Scientist: The target is a putative bacterial pterin-4-alpha-carbinolamine dehydratase: MTRRRLLDEHEIDELVEAHPRWRREGDRLVAVFDFADFTAAFAWMTAVALISERLDHHPDWSNSWNHVEVRLSTHSAGGVTDLDRAWVDAVEALELTPRT

The starting binder is an 89-residue miniprotein: MRIKMIVEDKNGKKKTADKKKKNSFVAFEKALEEALSGLVSEDDLKEIRSLFKSVKKNLDKATKLGKFVNKAFDGGIKMKMIMTPDDDD

Backbone model:
Amino acid sequence: MTRRRLLDEHEIDELVEAHPRWRREGDRLVAVFDFADFTAAFAWMTAVALISERLDHHPDWSNSWNHVEVRLSTHSAGGVTDLDRAWVDAVEALELTPRT
Amino acid sequence: MRIKMIVEDKNGKKKTADKKKKNSFVAFEKALEEALSGLVSEDDLKEIRSLFKSVKKNLDKATKLGKFVNKAFDGGIKMKMIMTPDDDD
Repeated sequence: MTRRRLLDEHEIDELVEAHPRWRREGDRLVAVFDFADFTAAFAWMTAVALISERLDHHPDWSNSWNHVEVRLSTHSAGGVTDLDRAWVDAVEALELTPRT
Repeated sequence: MRIKMIVEDKNGKKKTADKKKKNSFVAFEKALEEALSGLVSEDDLKEIRSLFKSVKKNLDKATKLGKFVNKAFDGGIKMKMIMTPDDDD
């Protein structure tokens, strides 16, 4: 049994409002990030990988050149939890994260 | 974490990595080191490894690492990756 708490619909709405690139897709959160060049994308991915280690929470994500897609949920809880919110908040707070 | 990575240089030479590691940072680092082996010099690999250690201490070093990798490929690096979590989060 996971100790992570599922977010209710109001909490998910608030999270998406605070971070508009993110959307709810079924039982997960999805976002797309576009970067100006390889250096920006690579630096961001390195930083995000470190944040994921620090939180011990790891997304499903993919990269092609300067494009990154992230899909995030807590599998053991069957949906989006406060840990997913913490991950989104931490990543969106990075100076490396694009503003668009 | 499972990571598949493809790296291609400006001449079209491709290297791949397919790794399973316990977390995203180790997966990314080890896949990159493997994929870059044979595409960059051993001296460049040593510096990249050192820069990964620096990033772990200070996130501000992430841009320096990215710049070094880009310069090692004369700006011609193409990368694709997929990273998926294990079932147990």

Where do they meet?

Colleague: The binder's helices cover a largely hydrophobic target surface running from Phe38 to Leu50, bordered by Glu53 and His58. Its third strand pairs with the target strand at Trp61 and Asn63, continuing to Trp65. Every structure here is predicted, and each effect reflects a model's rating of the interface rather than a measurement.

Scientist: What happens to the binder with phenylalanine in place of Met1 and arginine in place of Lys56?

Colleague: That mutant scores below the starting design. Phe1 still rests on target His58, while Arg56 keeps the salt bridge to target Glu53 and adds a backbone hydrogen bond involving Arg54. These contacts don't explain the drop.

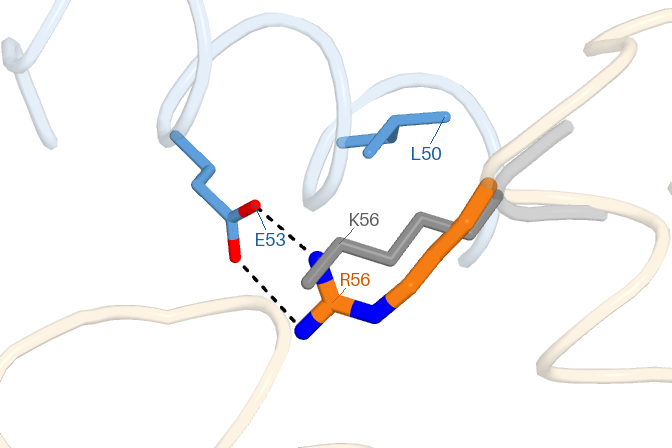
Arginine in place of Lys56 near target Leu50 and Glu53, with the old side chain gray, the new one orange and the target blue. In every panel, a dashed line is a polar contact in that particular model; the discussion ignores those that don't recur across predictions.

Scientist: And phenylalanine in place of both Leu32 and Leu65, with tyrosine in place of Phe52?

Colleague: The predicted effect is negative. All three keep their target partners, Phe42 or Thr46, and Phe65 now reaches both. The larger rings may crowd an already filled space.

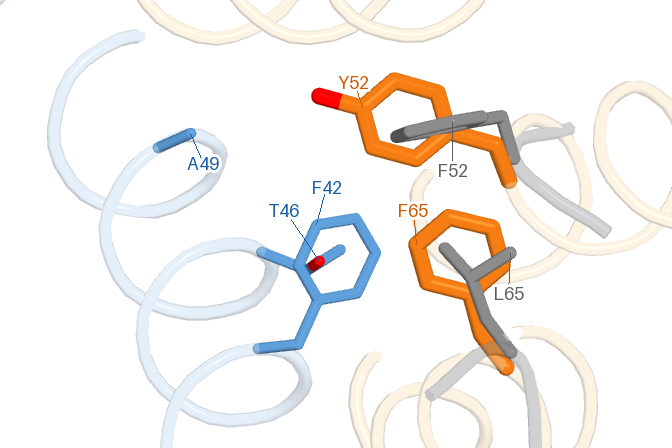
Phenylalanine in place of Leu65 and tyrosine in place of Phe52, near target Phe42 and Thr46.

Scientist: Tyrosine in place of Gly66, histidine in place of Asn70 and threonine in place of Asp89?

Colleague: It scores far below the start, with no reliable binding arrangement. Gly66 lies close to target Phe38, Thr39 and Phe42, so tyrosine may not fit, though the other substitutions could contribute.

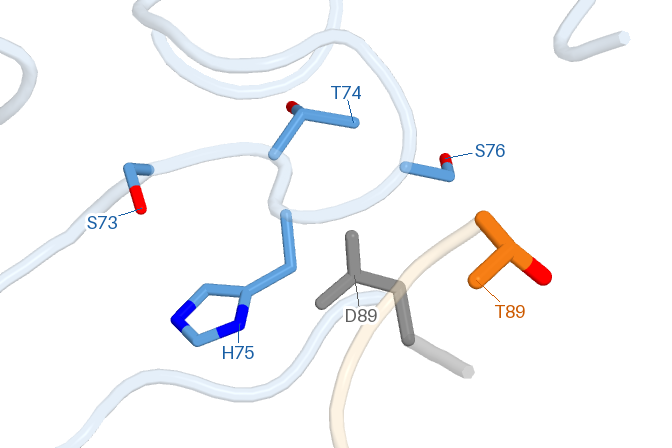
Threonine in place of Asp89, overlaid on the earlier pose near target Thr74 and His75.

Scientist: What about alanine in place of both Ser24 and Gly66, and isoleucine in place of Leu59?

Colleague: This is expected to enhance affinity, and it becomes the running best. Where glycine only grazed the target, Ala66 nestles against Thr39, Phe42 and Ala43. Ile59 adds target Ile51 to its contacts, and Ala24 trades a side-chain hydrogen bond to target His58 for packing. Alanine also favors helices, but no substitution can be credited alone.

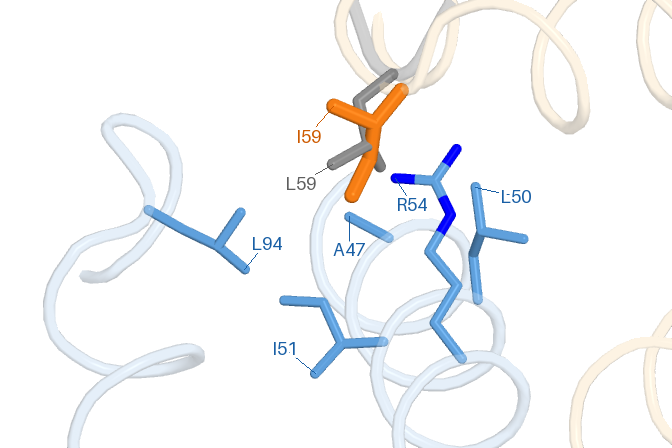
Isoleucine in place of Leu59, near target Ala47, Leu50 and Ile51.

Scientist: From there, leucine in place of Phe52, lysine in place of Ala66 and glutamate in place of Lys67?

Colleague: The predicted effect is strongly negative. Lys66 loses target Thr39 and Phe42, touching Ala40 and Ala43 instead, and binder Ala62 loses its packing. Positions 52 and 67 have little contact before or after, so I suspect the long, charged lysine suits this snug spot poorly.

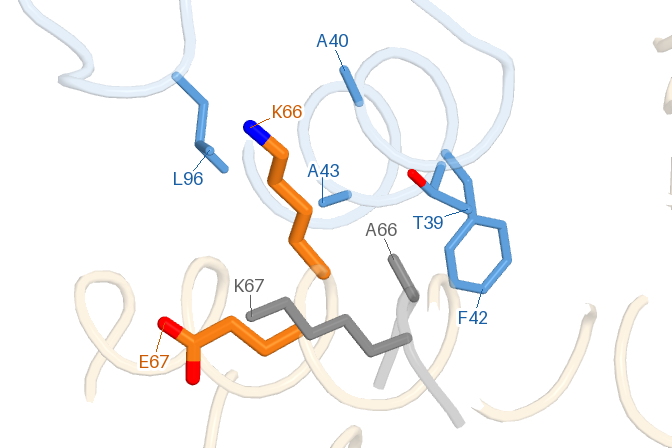
Lysine in place of Ala66 and glutamate in place of Lys67, near target Thr39, Phe42 and Ala43.

Scientist: Lysine in place of Val69, leucine in place of Met79 and isoleucine in place of Met81?

Colleague: That scores far below the running best, and the complex becomes uncertain. Lysine replaces a nonpolar contact with target Phe38 and Phe42. Branched side chains may also fit less well than the flexible methionines, which lie against target Phe42, Met45 and Trp61.

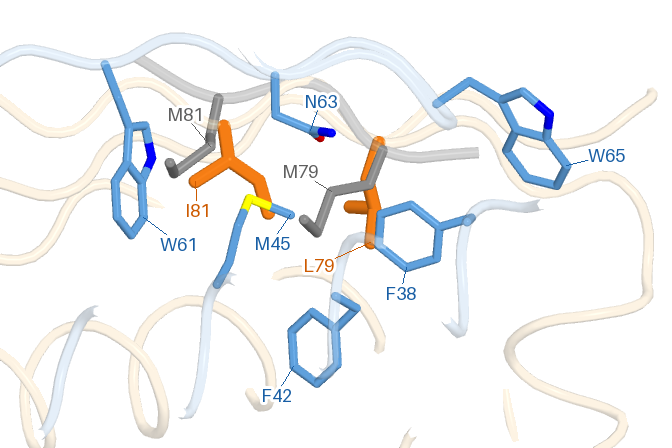
Isoleucine in place of Met81 and leucine in place of Met79, near target Phe42, Met45 and Trp61.

Scientist: How about leucine in place of Phe25 and glutamine in place of Met79?

Colleague: The pair is expected to hurt. Leu25 only brushes target Ala49, Leu50 and Glu53, which the ring covered. Gln79 keeps the strand pairing and hydrogen-bonds to target Asn63, but loses Met45. Reduced hydrophobic coverage is a plausible cause.

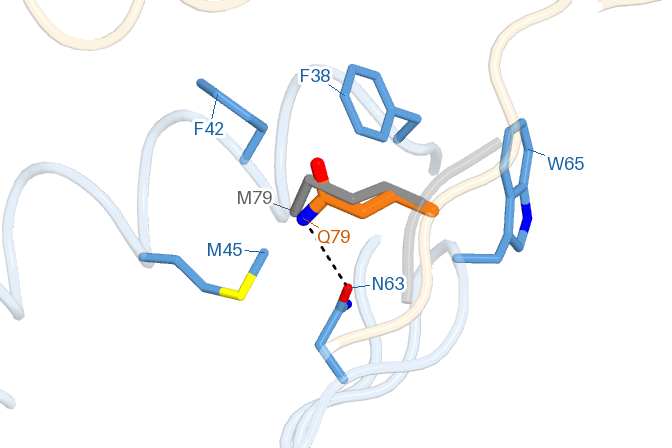
Glutamine in place of Met79, near target Phe42, Met45 and Asn63.

Scientist: Lysine in place of Phe52, alanine in place of Val55 and serine in place of Ala66?

Colleague: These are expected to reduce affinity sharply, and no dependable pose emerges. Val55 packs on target Thr46 and Ala66 on Phe42 in the running best. Shrinking one and making the other polar, with a new charge nearby, may undermine that patch.

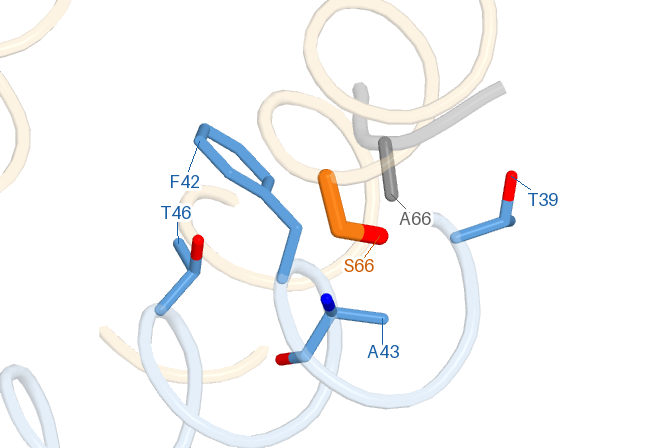
Serine in place of Ala66, overlaid on the earlier pose near target Thr39, Phe42 and Ala43.

Scientist: Aspartate in place of Asn23, leucine in place of Asn70 and asparagine in place of Asp89?

Colleague: The predicted effect is neutral, so the running best stays. Leu70 keeps target Phe38. Asn89 gains hydrogen bonds to the target backbone at His58, Ser73 and His75, while Asp23 brings negative charge near target Glu53 and Asp56. Those changes may cancel, or simply matter little.

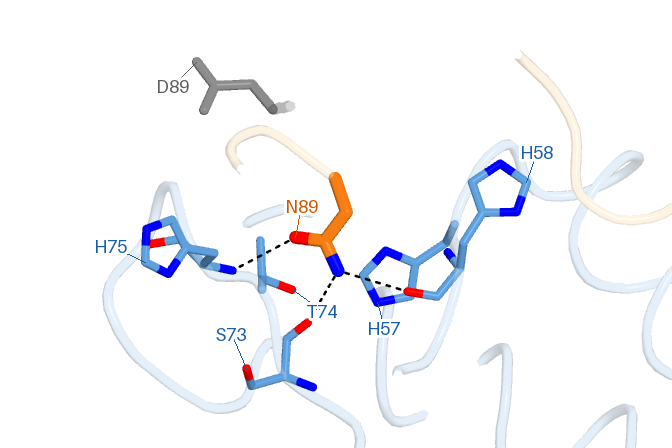
Asparagine in place of Asp89 near target His58, Ser73 and His75, with the old binder overlaid on the new pose.

Scientist: Lysine in place of both Ile82 and Met83?

Colleague: This is expected to hurt badly, leaving the binder's placement unresolved. Ile82 hardly meets the target, but Met83 lies against target Trp61 and pairs with its backbone. Two adjacent charges could disturb that packing or the binder's own strand.

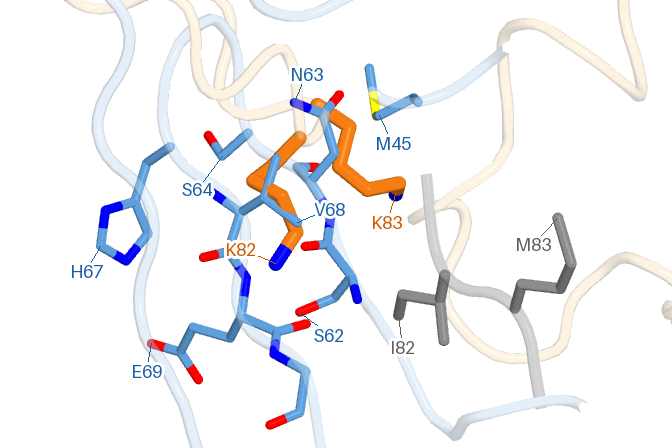
Lysine in place of Met83 and Ile82, overlaid on the earlier pose near target Ser62, Asn63 and Ser64.

Scientist: Valine in place of Phe52 and isoleucine in place of Lys80?

Colleague: The mutant scores below the running best. Position 52 loses its faint contact with target Thr46, and Ile80 merely skims target Ser64, where lysine packed. Both replacements are shorter and may lack the reach.

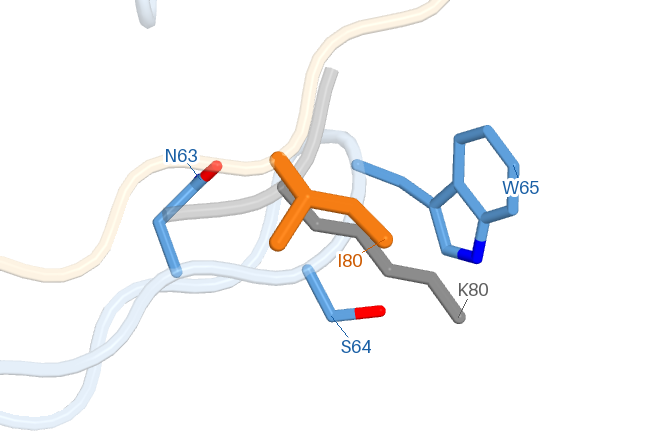
Isoleucine in place of Lys80, near target Asn63, Ser64 and Trp65.

Scientist: Isoleucine in place of Phe28, and leucine in place of Ile59?

Colleague: The predicted effect is positive, making this the running best. Ile28 keeps target Phe42 and exchanges Met45 and Thr46 for Trp61. Binder Phe25 now packs on Thr46, and Phe52 on Phe42, suggesting that the smaller side chain lets its neighbors settle in. Restoring Leu59 gives up target Ile51, though the two effects aren't separated.

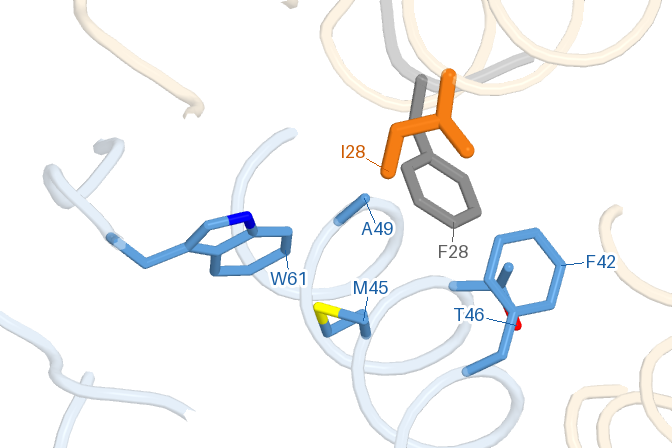
Isoleucine in place of Phe28, near target Phe42, Met45 and Trp61.

Scientist: Building on that, valine in place of Leu59, histidine in place of Met81 and serine in place of Ile82?

Colleague: It scores far below the running best, without a trustworthy complex. Met81 spans target Phe42, Met45, Trp61 and Asn63, a mostly nonpolar setting that histidine may suit poorly. Valine could also fall short of target Ala47 and Leu50.

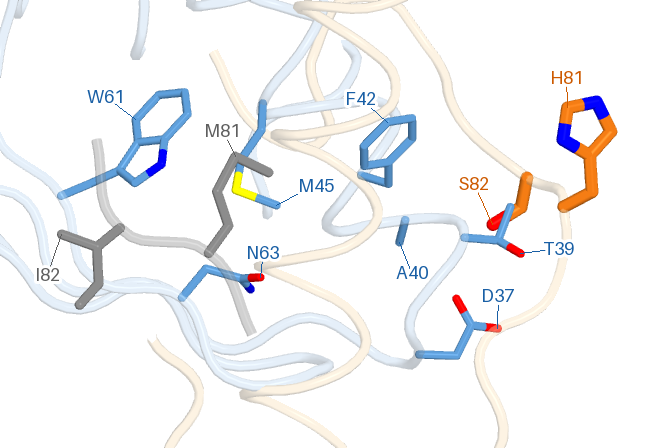
Histidine in place of Met81 and serine in place of Ile82, overlaid on the earlier pose near target Phe42, Met45 and Trp61.

Scientist: Histidine in place of Ala24, asparagine in place of Met83 and isoleucine in place of Pro85?

Colleague: A large loss of affinity is predicted, and the pose is unclear. Ala24 sits against target Glu53, Met83 against Pro59 and Trp61, and Pro85 against Asp60. Both mutants with a polar residue at 83 fare poorly, hinting at a hydrophobic preference, but neither isolates it.

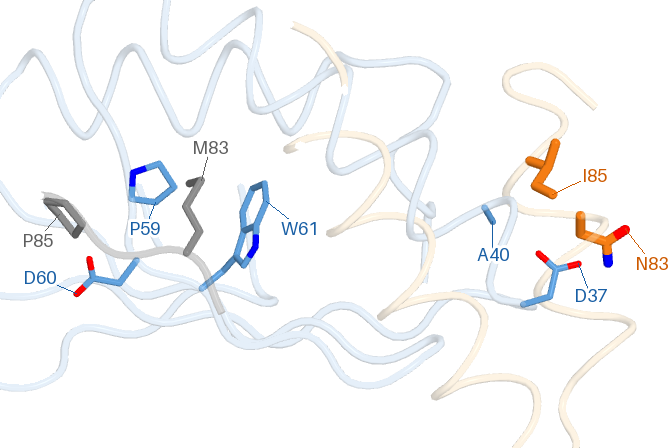
Asparagine in place of Met83 and isoleucine in place of Pro85, overlaid on the earlier pose near target Pro59, Asp60 and Trp61.

Scientist: Phenylalanine in place of Leu59, isoleucine in place of Val69 and tyrosine in place of Lys80?

Colleague: It scores about level with the running best and isn't kept. Phe59 extends to target Ile51 and Leu94, Ile69 adds Phe42, and Tyr80 retains Ser64. There seems to be room for them, but extra contacts bring no predicted gain.

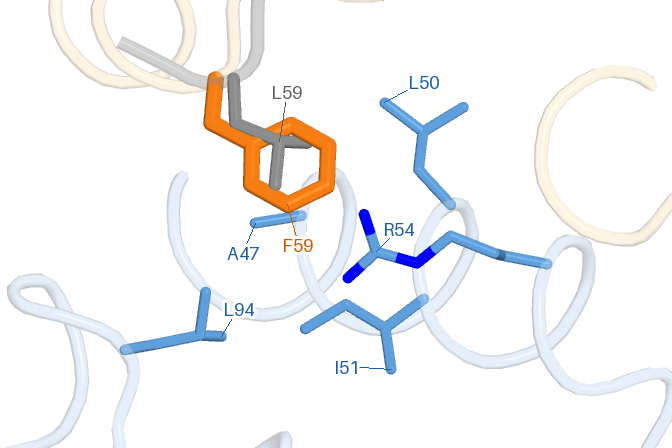
Phenylalanine in place of Leu59, near target Leu50, Ile51 and Leu94.

Scientist: Aspartate in place of Lys56 and glycine in place of Leu65?

Colleague: The predicted effect is strongly negative, with no convincing pose. Glycine removes the side chain covering target Phe42 and may loosen the helix. Lys56 only grazes target Leu50 and Arg54 at this stage, but aspartate could be repelled by nearby Glu53.

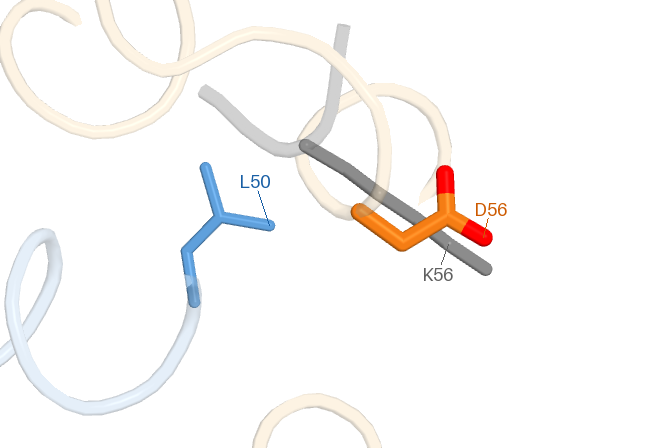
Aspartate in place of Lys56, near target Leu50.

Scientist: Which design comes out best overall?

Colleague: The one with alanine in place of Ser24 and Gly66, and isoleucine in place of Phe28. It scores far above the start, with a confidently predicted interface: MRIKMIVEDKNGKKKTADKKKKNAFVAIEKALEEALSGLVSEDDLKEIRSLFKSVKKNLDKATKLAKFVNKAFDGGIKMKMIMTPDDDD

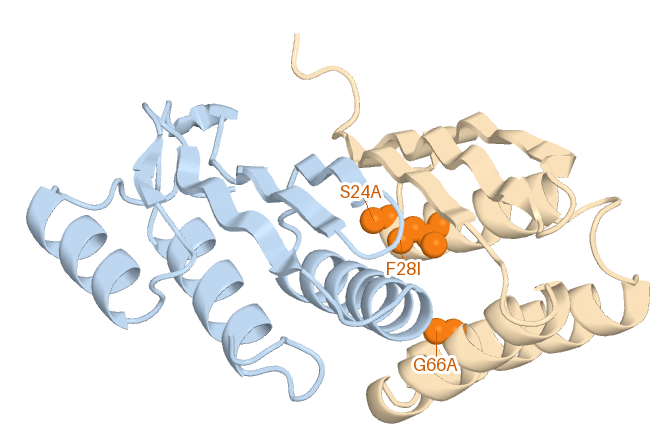
The final complex, with the target pale blue, the binder pale orange and side chains differing from the start as orange spheres.

Scientist: So what does this target want?

Colleague: The predictions favor close nonpolar packing around target Phe42: binder Ile28, Leu32, Phe52 and Leu65, with a small alanine at 66. They favor hydrophobic residues at binder 69 for target Phe38, and at 59 for Ala47 and Leu50, along with Phe25 over Ala49 and Leu50 and Ala24 beside Glu53. Binder methionines 79, 81 and 83 pair through their backbones with target Trp65, Asn63 and Trp61 while covering the adjoining hydrophobic surface.

Because substitutions come in groups, these preferences are inferences. They argue against charged or polar residues in that core, bulk at 66, extra rings around target Phe42, and stripping away side chains such as Val55 or Leu65.